# Tuning a minibinder against dTTP/UTP pyrophosphatase

The target is dTTP/UTP pyrophosphatase from Pseudoalteromonas atlantica: MLILASQSPRRAELLSQIGVPFTTLSADIDETILPGETPEIYVQRLAKQKAQAGWQASVDIAENRLALGADTVVVIHEQVLGKPENFDDARRMLQRLSGQKHQVFTAVTITSGDQCESILVKTDVTFCDLTTSQIEEYWQTGEPRDKAGSYAIQGIGGKFVTHIKGSYSAVVGLPLYETNQLLSRMSLAHEC

The starting design is a 91-residue minibinder: GYKNYYKIFRKLRRLVKKIKDPKLAREFRRLLKKMIKAFIAEQTVFDVFEEYPEYFSEELYEKYRRKYKRRFRRTRRELNRFIKKHGLKLR

This is the structural model for those sequences.
């Protein structure tokens, strides 16, 4: 049995595209960045925490189970951009992303409780130049309010993206190829 | 290690199913979730500092280790007090 430890509708949709059955559970974890954590360490830690929390929460659903946790961060100049607190925060984030390349890191962890495997996918994303007016209009759509880096590549914010190098599905929230490979490896280990 | 606490958490989850009073069962589940969240947070801090020692000073490691260990101990004491207050059997 596969447990998706996420409330993200995008991750549920992406996981369903792989064609495996799963049950969704929320994972309540402390997402505070630790001092000295790099973005790579941070996103992998959160994915691991979510997978472990989901595995613990699902014991009554099935004894033989795998739990999948994932986390996605937007990184520019070695700094993580989270979800905006308000318009001013979103404006500052989008101004930093404007006309520049940034990275999106998505980490995925699958755990059987005893065994735990993780992957990290980094994708380069390049933005066009953004005017103040474009940023204000984008905020008014409501789309950036709950998105890391204040944008969604699969939504209205996709029109700002001039180029990507890496995995589109990872930028959305779950790298399909890498997740499928990880599921295959963990399924064999779990059955054995 | 992790395996010992996973066994303890499993036993506690089975105990909550035996609580007949729905209000007590709901509160027990809340306290158990709080304790598991704190345990995972503590273990993850330990894992990060062990896996990436070059990025963290030992002073910073000890500060965060003590903080999260104290947080976990507090949640464990809270659950234990609840168990004693309501005469619940752990085994």
């Amino acid at each position: 049995m596969l447990i998706l430890a996420s409330q993200s509708p995008r991750r549920a949709e992406l996981l369903s595209q792989i064609g495996v059955p799963f049950t969704t559970l929320s994972a309540d974890i402390d997402e505070t960045i630790l001092p000295g954590e790099t973005p790579e360490i941070y996103v992998q830690r959160l994915a691991k925490q979510k997978a472990q929390a989901g595995w613990q929460a699902s014991v009554d659903i099935a004894e033989n189970r795998l739990a999948l946790g994932a986390d996605t961060v937007v990184v520019i100049h070695e700094q993580v951009l989270g979800k905006p607190e308000n318009f001013d925060d979103a404006r500052r984030m989008l101004q930093r992303l404007s006309g520049q390349k940034h990275q999106v890191f998505t980490a995925v962890t699958i755990t059987s409780g005893d065994q735990c495997e993780s992957i990290l996918v980094k994708t380069d994303v390049t933005f066009c130049d953004l005017t103040t007016s474009q940023i204000e209009e984008y905020w008014q759509t409501g789309e950036p309010r709950d998105k890391a880096g204040s944008y969604a590549i699969q939504g209205i914010g996709g029109k700002f993206v001039t180029h990507i190098k890496g995995s589109y599905s990872a930028v959305v929230g779950l790298p399909l190829y890498e997740t499928n490979q990880l599921l295959s490896r963990m399924s064999l280990a779990h059955e054995c | 290690g992790y395996k010992n606490y996973y066994k303890i958490f499993r036993k506690l989850r089975r105990l909550v199913k035996k609580i007949k009073d729905p209000k007590l069962a709901r509160e027990f589940r809340r306290l158990l979730k709080k304790m598991i969240k704190a345990f995972i947070a503590e273990q993850t801090v330990f894992d990060v500092f062990e896996e990436y020692p070059e990025y963290f000073s030992e002073e910073l490691y000890e500060k965060y280790r003590r903080k999260y260990k104290r947080r976990f101990r507090r949640t464990r004491r809270e659950l234990n007090r609840f168990i004693k207050k309501h005469g619940l059997k752990l085994r």

The site centers on a helical stretch of the target from I41 to D60. Binder helix 1 meets one end, around target W55, Q56, V59 and D60, while helix 2 lies against target R45, Q49, Q52 and A53. The binder's following loop and helix 3 reach target I41 and the target loop from D28 to T38.

Every structure and effect described here is a computer prediction, not a measurement. Each mutant is built from, and compared with, the best design so far, called the incumbent. All swaps are in the binder, and target residues are always labelled as such.

## Helix 1 and the surrounding contacts

The first mutant swaps R to Y at position 13 and T to R at position 44. R13 hydrogen-bonds to the backbone and side chain of target Q56 and rests on target V59, while T44 sits against target R45 and Q49. The pair is predicted to diminish binding. No reliable bound arrangement emerges, but lost hydrogen bonds or a new positive charge beside target R45 could be responsible.

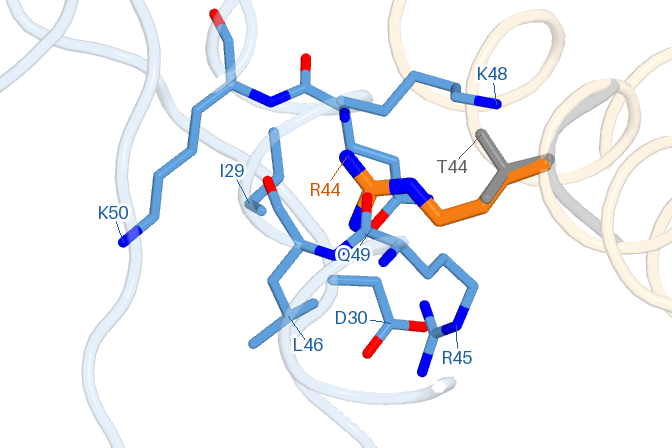
T to R at position 44, overlaid on the earlier pose near target R45 and Q49, with the old side chain gray, the new one orange and target residues blue. Each close-up shows one of several predicted models, with close polar atoms joined by dashes; the text counts only contacts that most of the models share.

Next come F to Y at position 9 and Y to R at position 64. F9 grazes target Q56, and Y64 lies on target L34 and P35. Predicted binding diminishes, and the binder's placement becomes uncertain. Arginine may be a poor substitute for a ring on that nonpolar patch.

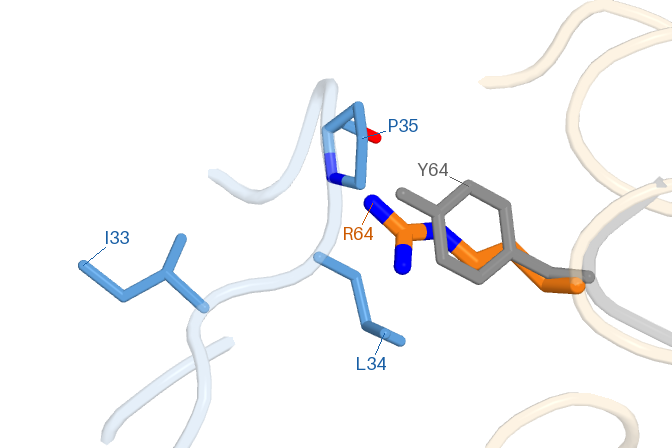
Y to R at position 64, overlaid on the earlier pose beside target L34 and P35.

Three swaps in helix 1 follow: Y to L at position 6, R to F at position 13 and K to R at position 17. Y6 touches target W55 and Q56, R13 holds target Q56, and K17 forms a salt bridge with target D60. Together they are predicted to diminish binding. Without a dependable complex to inspect, no single swap can be blamed.

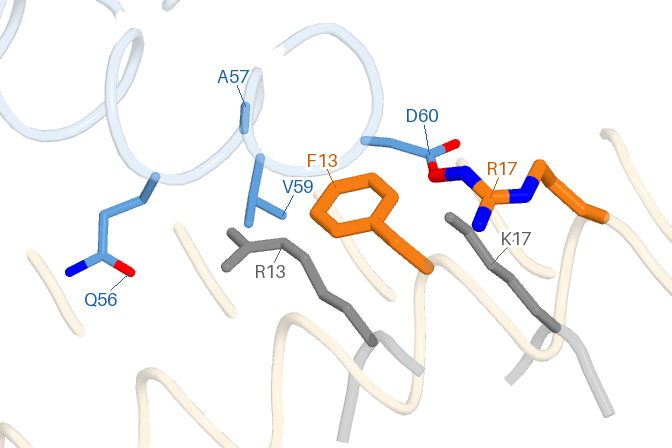
R to F at position 13 and K to R at position 17, with target Q56, A57, V59 and D60.

A lone swap, E to Q at position 51, neutralizes a residue that only brushes target K48. Predicted binding holds about steady. Q51 makes no lasting contact, while binder D47 gains a salt bridge to target K48, so the charge at 51 seems dispensable. The starting design remains the incumbent.

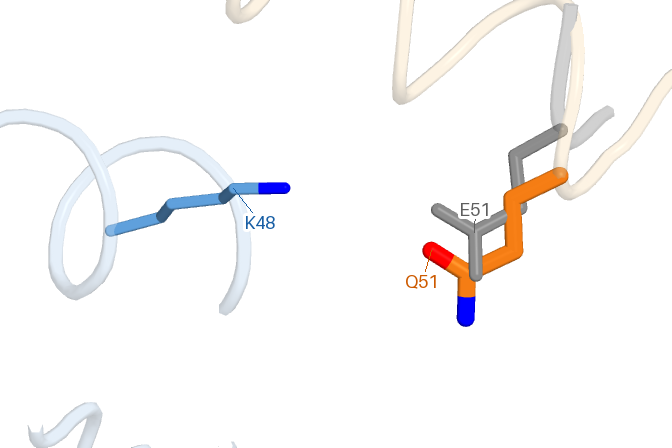
E to Q at position 51, near target K48.

Another mutant combines F to Y at position 9, R to L at position 14 and A to S at position 41. F9 and A41 lightly touch target Q56 and Q49, respectively, and R14 has no regular partner. This combination is predicted to diminish binding, and it yields no trustworthy pose. Tyrosine at 9 has now featured in two setbacks, though never alone.

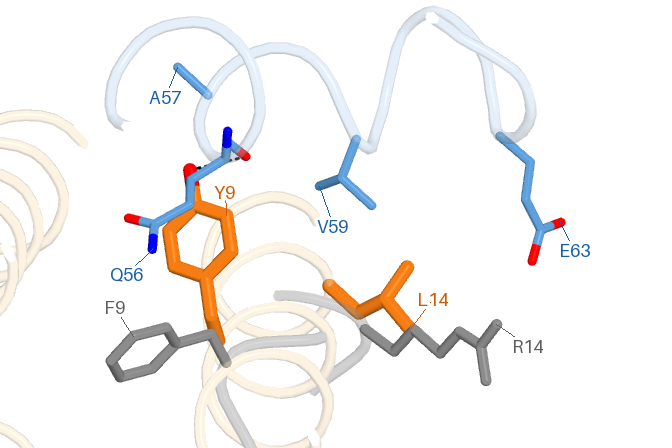
F to Y at position 9 and R to L at position 14, with target Q56, V59 and E63.

Now consider Y to N at position 6, A to V at position 41 and V to W at position 48. Y6 leans on target W55 and Q56, A41 skims target Q49, and V48 meets target R45. Binding is predicted to stay much the same, so the incumbent stands. N6 keeps target W55 and hydrogen-bonds to target Q56. W48 spreads over target L34, E37, I41 and R45, adding a hydrogen bond to the glutamate. Gains and costs may cancel, a reminder that more contacts need not mean a better design.

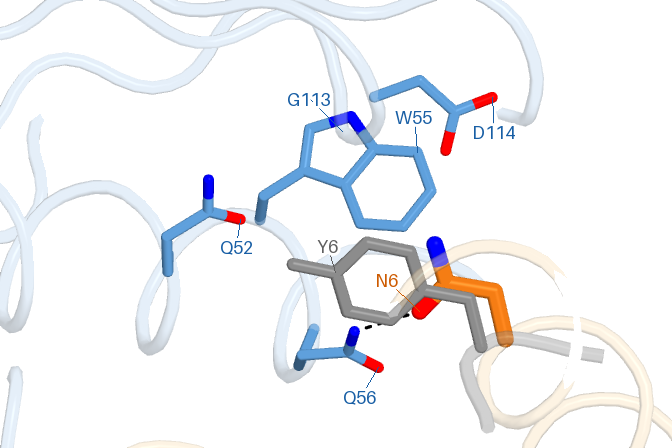
Y to N at position 6, beside target W55 and Q56.

The next pair is R to E at position 13 and Y to H at position 52, replacing partners of target Q56 and I41, respectively. The prediction is diminished binding, with no well-defined pose. Glutamate might be repelled by target D60, and histidine offers target I41 less nonpolar surface.

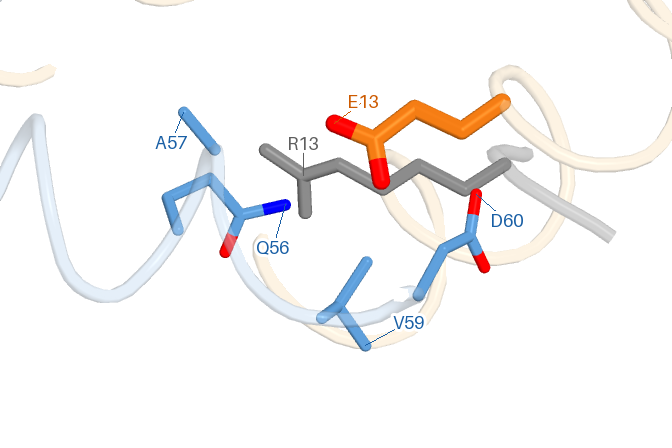
R to E at position 13, near target Q56, V59 and D60.

Y to M at position 6 comes with I to F at position 36. Both original residues touch target Q56, and Y6 also meets target W55. These swaps are predicted to diminish binding. The complex is too uncertain to show why, although a ring at 36 could crowd target Q56.

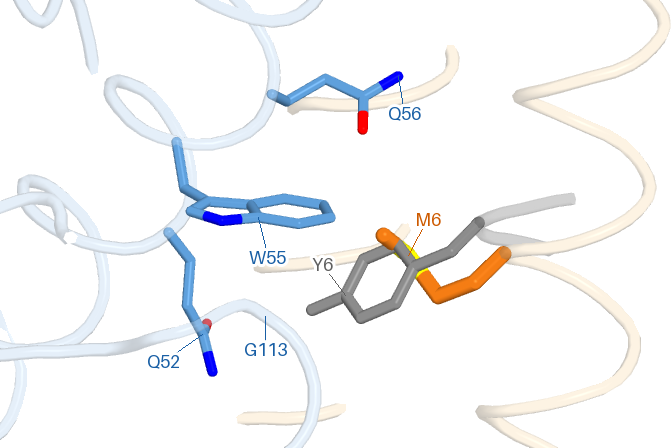
Y to M at position 6, with target Q52, W55 and Q56.

## The binder's loops and their neighboring helices

The next mutant carries K to R at position 3, R to F at position 13 and Y to F at position 52. K3 hardly reaches target D114, R13 hydrogen-bonds to target Q56, and Y52 rests on target I41. The trio is predicted to boost binding greatly and becomes the incumbent.

R3 now lies against target W55, forms a salt bridge with target D114 and hydrogen-bonds to the backbone of target S112. Arginine's flat, charged tip suits this mix of aromatic and polar partners. F13 trades hydrogen bonds for packing against target A57, V59 and D60, and F52 stays on target I41. Binder Y2 also gains target Q52 and Q56. The credit cannot be divided, and the earlier setback involving F13 shows that accompanying swaps matter.

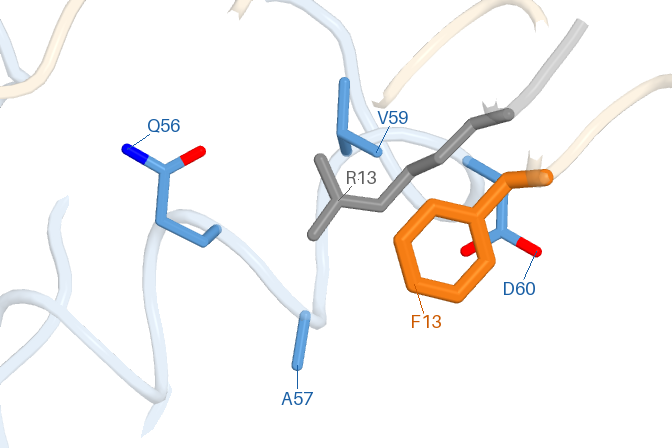
R to F at position 13, with target Q56, A57, V59 and D60.

From here come Y to Q at position 2, R to Q at position 3 and Y to M at position 55. Y2 and R3 hold the contacts just described, and binder Y55 covers target T38 and I41. Predicted binding diminishes sharply. Neither glutamine keeps a steady contact, and M55 retains only target I41. Releasing the binder's N-terminus is a plausible cause, though position 55 may contribute.

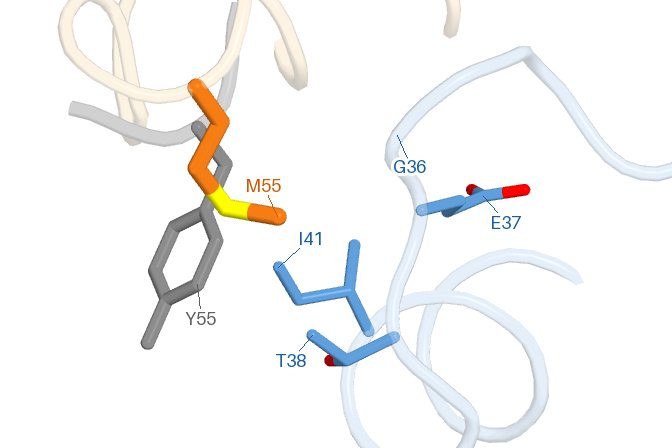
Y to M at position 55, beside target T38 and I41.

L to T at position 60 alters a helix 3 residue that touches target P35. This swap alone is predicted to boost binding substantially, and it is carried forward. T60 still meets target P35, while binder V48 gains target I41 and binder F56 gains target L34 and I41. A salt bridge from binder E51 to target K48 disappears. The smaller side chain may let its neighbors settle closer to the target.

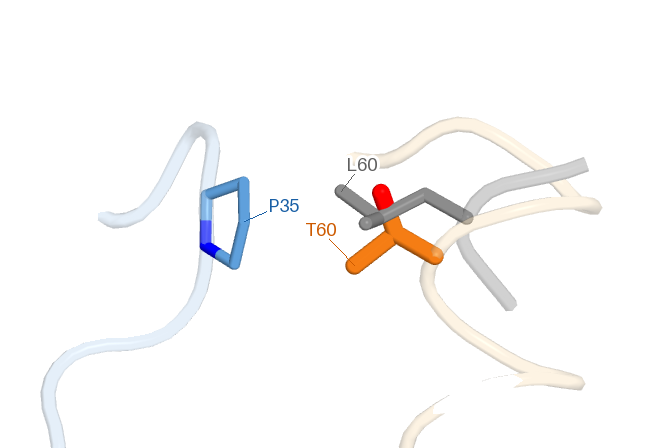
L to T at position 60, next to target P35.

F to N at position 13 is then paired with F to Y at position 56. F13 covers target A57, V59 and D60, and binder F56 contacts target L34, E37 and I41. Binding is predicted to diminish steeply, and no convincing pose remains. Both swaps add polarity against partly nonpolar surfaces, so either could be costly.

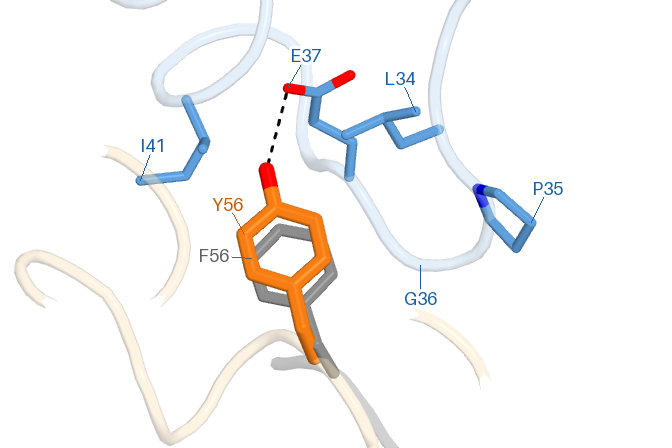
F to Y at position 56, with target L34, E37 and I41.

## Helix 2 and the middle of the site

The following mutant has F to I at position 9 and I to N at position 40. F9 now rests on target Q56, and I40 nestles among target Q49, Q52 and A53. The result is greatly diminished predicted binding. N40 abandons that packing for a hydrogen bond to target Q56, I9 makes only glancing contact, and binder Y2 and R3 lose contacts too. The new hydrogen bond apparently cannot repay these losses.

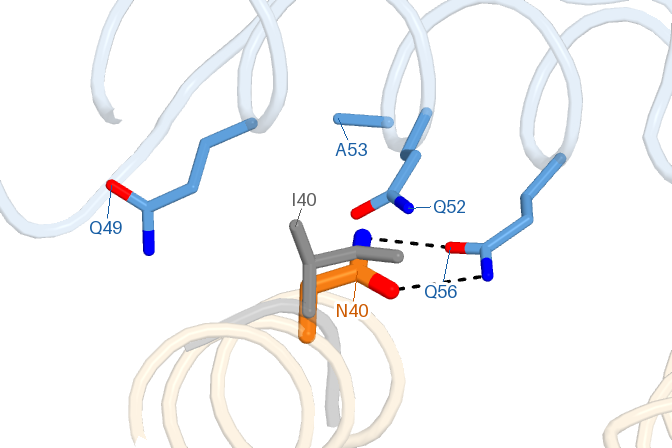
I to N at position 40, among target Q49, Q52, A53 and Q56.

F to L at position 28 accompanies I to V at position 40. F28 has no stable target partner, whereas I40 touches target Q49, Q52 and A53. The pair is predicted to boost binding, giving a new incumbent. V40 keeps the same partners, and L28 stays off the interface. Binder Y2, F39 and V45 gain target K48, Q56 and R45, respectively. Valine may permit a closer fit, or L28 may adjust the binder's own packing.

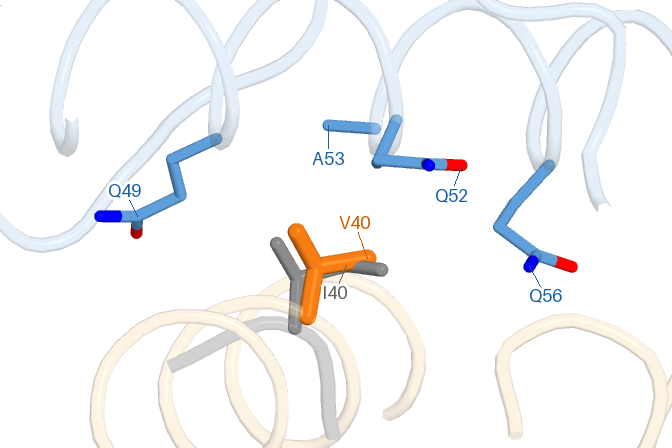
I to V at position 40, among target Q49, Q52, A53 and Q56.

Next are F to R at position 13, R to K at position 14 and V to I at position 40. F13 covers the patch around target V59, R14 now forms a salt bridge with target D60, and V40 sits by target A53. These swaps are predicted to diminish binding markedly. R13 regains its hydrogen bonds to target Q56 and I40 keeps valine's partners, but K14 loses the bridge and binder Y2 lets go. Undoing parts of two earlier gains probably matters, though the effects cannot be separated.

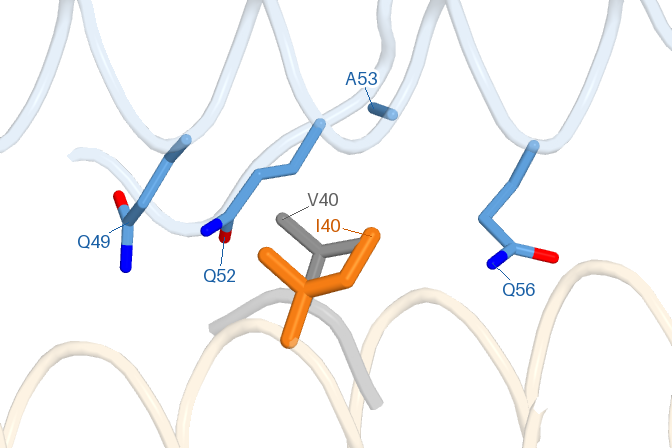
V to I at position 40, with target Q49, Q52, A53 and Q56.

## The acidic edges

R to W at position 14 replaces a salt-bridge partner of target D60. Predicted binding is essentially unchanged, and the swap is not kept. W14 finds no steady contact, suggesting that this bridge adds little.

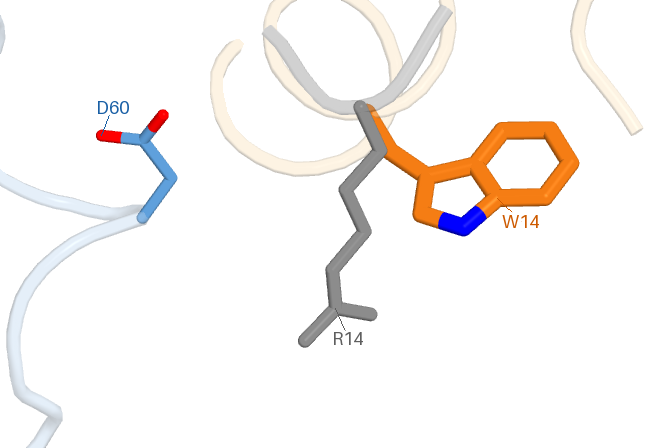
R to W at position 14, near target D60.

K to R at position 37 changes a lysine that lies along target D28, I29 and D30 and pairs its charge with the first. The swap is predicted to leave binding about level, so the incumbent stays. R37 keeps the packing and exchanges the salt bridge for a hydrogen bond to the backbone of target I29, apparently an even trade.

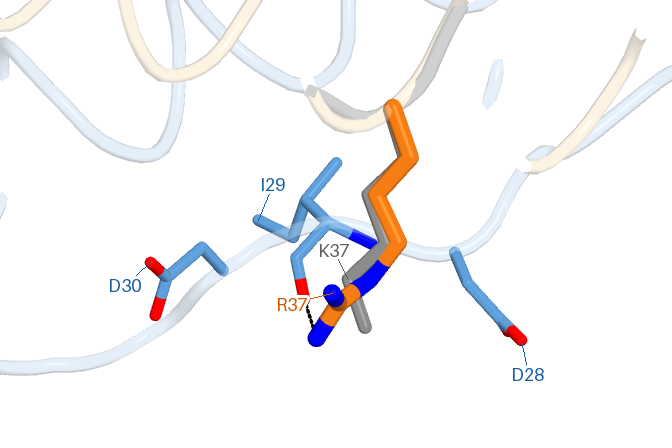
K to R at position 37, beside target D28, I29 and D30.

R to E at position 14 reverses the charge of the residue bridging to target D60. Expected binding scarcely moves, and the incumbent is retained. E14 only grazes target D60, perhaps because it has room to turn away from the like charge.

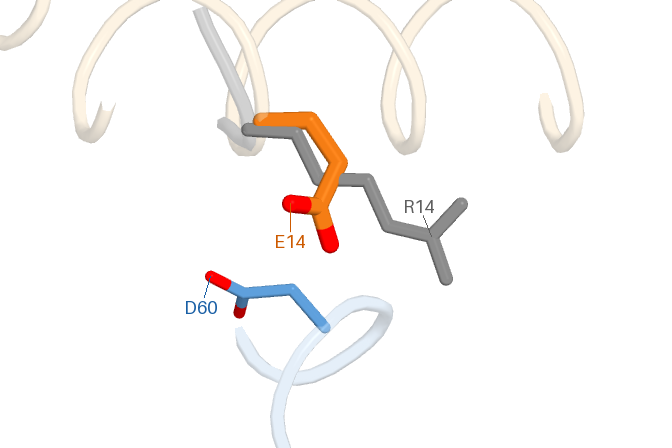
R to E at position 14, near target D60.

## The whole interface

The best design overall is: GYRNYYKIFRKLFRLVKKIKDPKLARELRRLLKKMIKAFVAEQTVFDVFEEFPEYFSEETYEKYRRKYKRRFRRTRRELNRFIKKHGLKLR

It carries K to R at position 3, R to F at position 13, F to L at position 28, I to V at position 40, Y to F at position 52 and L to T at position 60. Together these are predicted to boost binding greatly over the start.

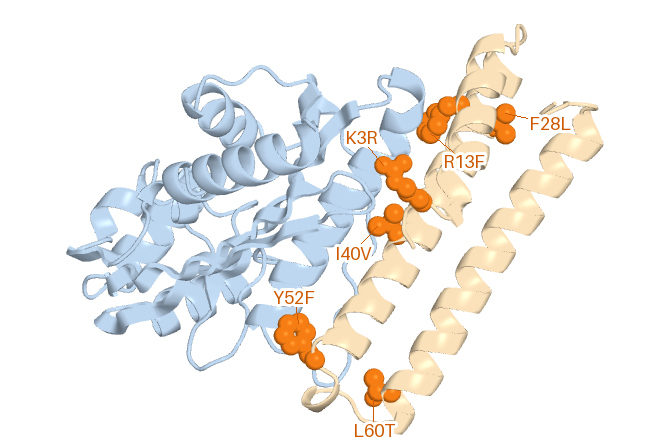
The final complex, with the target pale blue, the binder pale orange and side chains that differ from the start as orange spheres.

At one end of the site, the predictions favor tyrosine at binder position 2, arginine at 3 to engage target W55 and D114, and phenylalanine at 13 over target A57 and V59. In the middle, they favor a compact nonpolar residue at 40. At the other end, they favor aromatic rings at 52, 55, 56 and 64 around target L34, P35 and I41, with threonine rather than leucine at 60. Only the threonine's benefit is shown in isolation.

Single swaps at positions 14, 37 and 51 make little predicted difference, even when a salt bridge is lost. The predictions disfavor combinations that strip the N-terminal contacts, put polar side chains at 13 or 40, or add polarity to the aromatic cluster, so keeping close packing appears more valuable here than adding a hydrogen bond.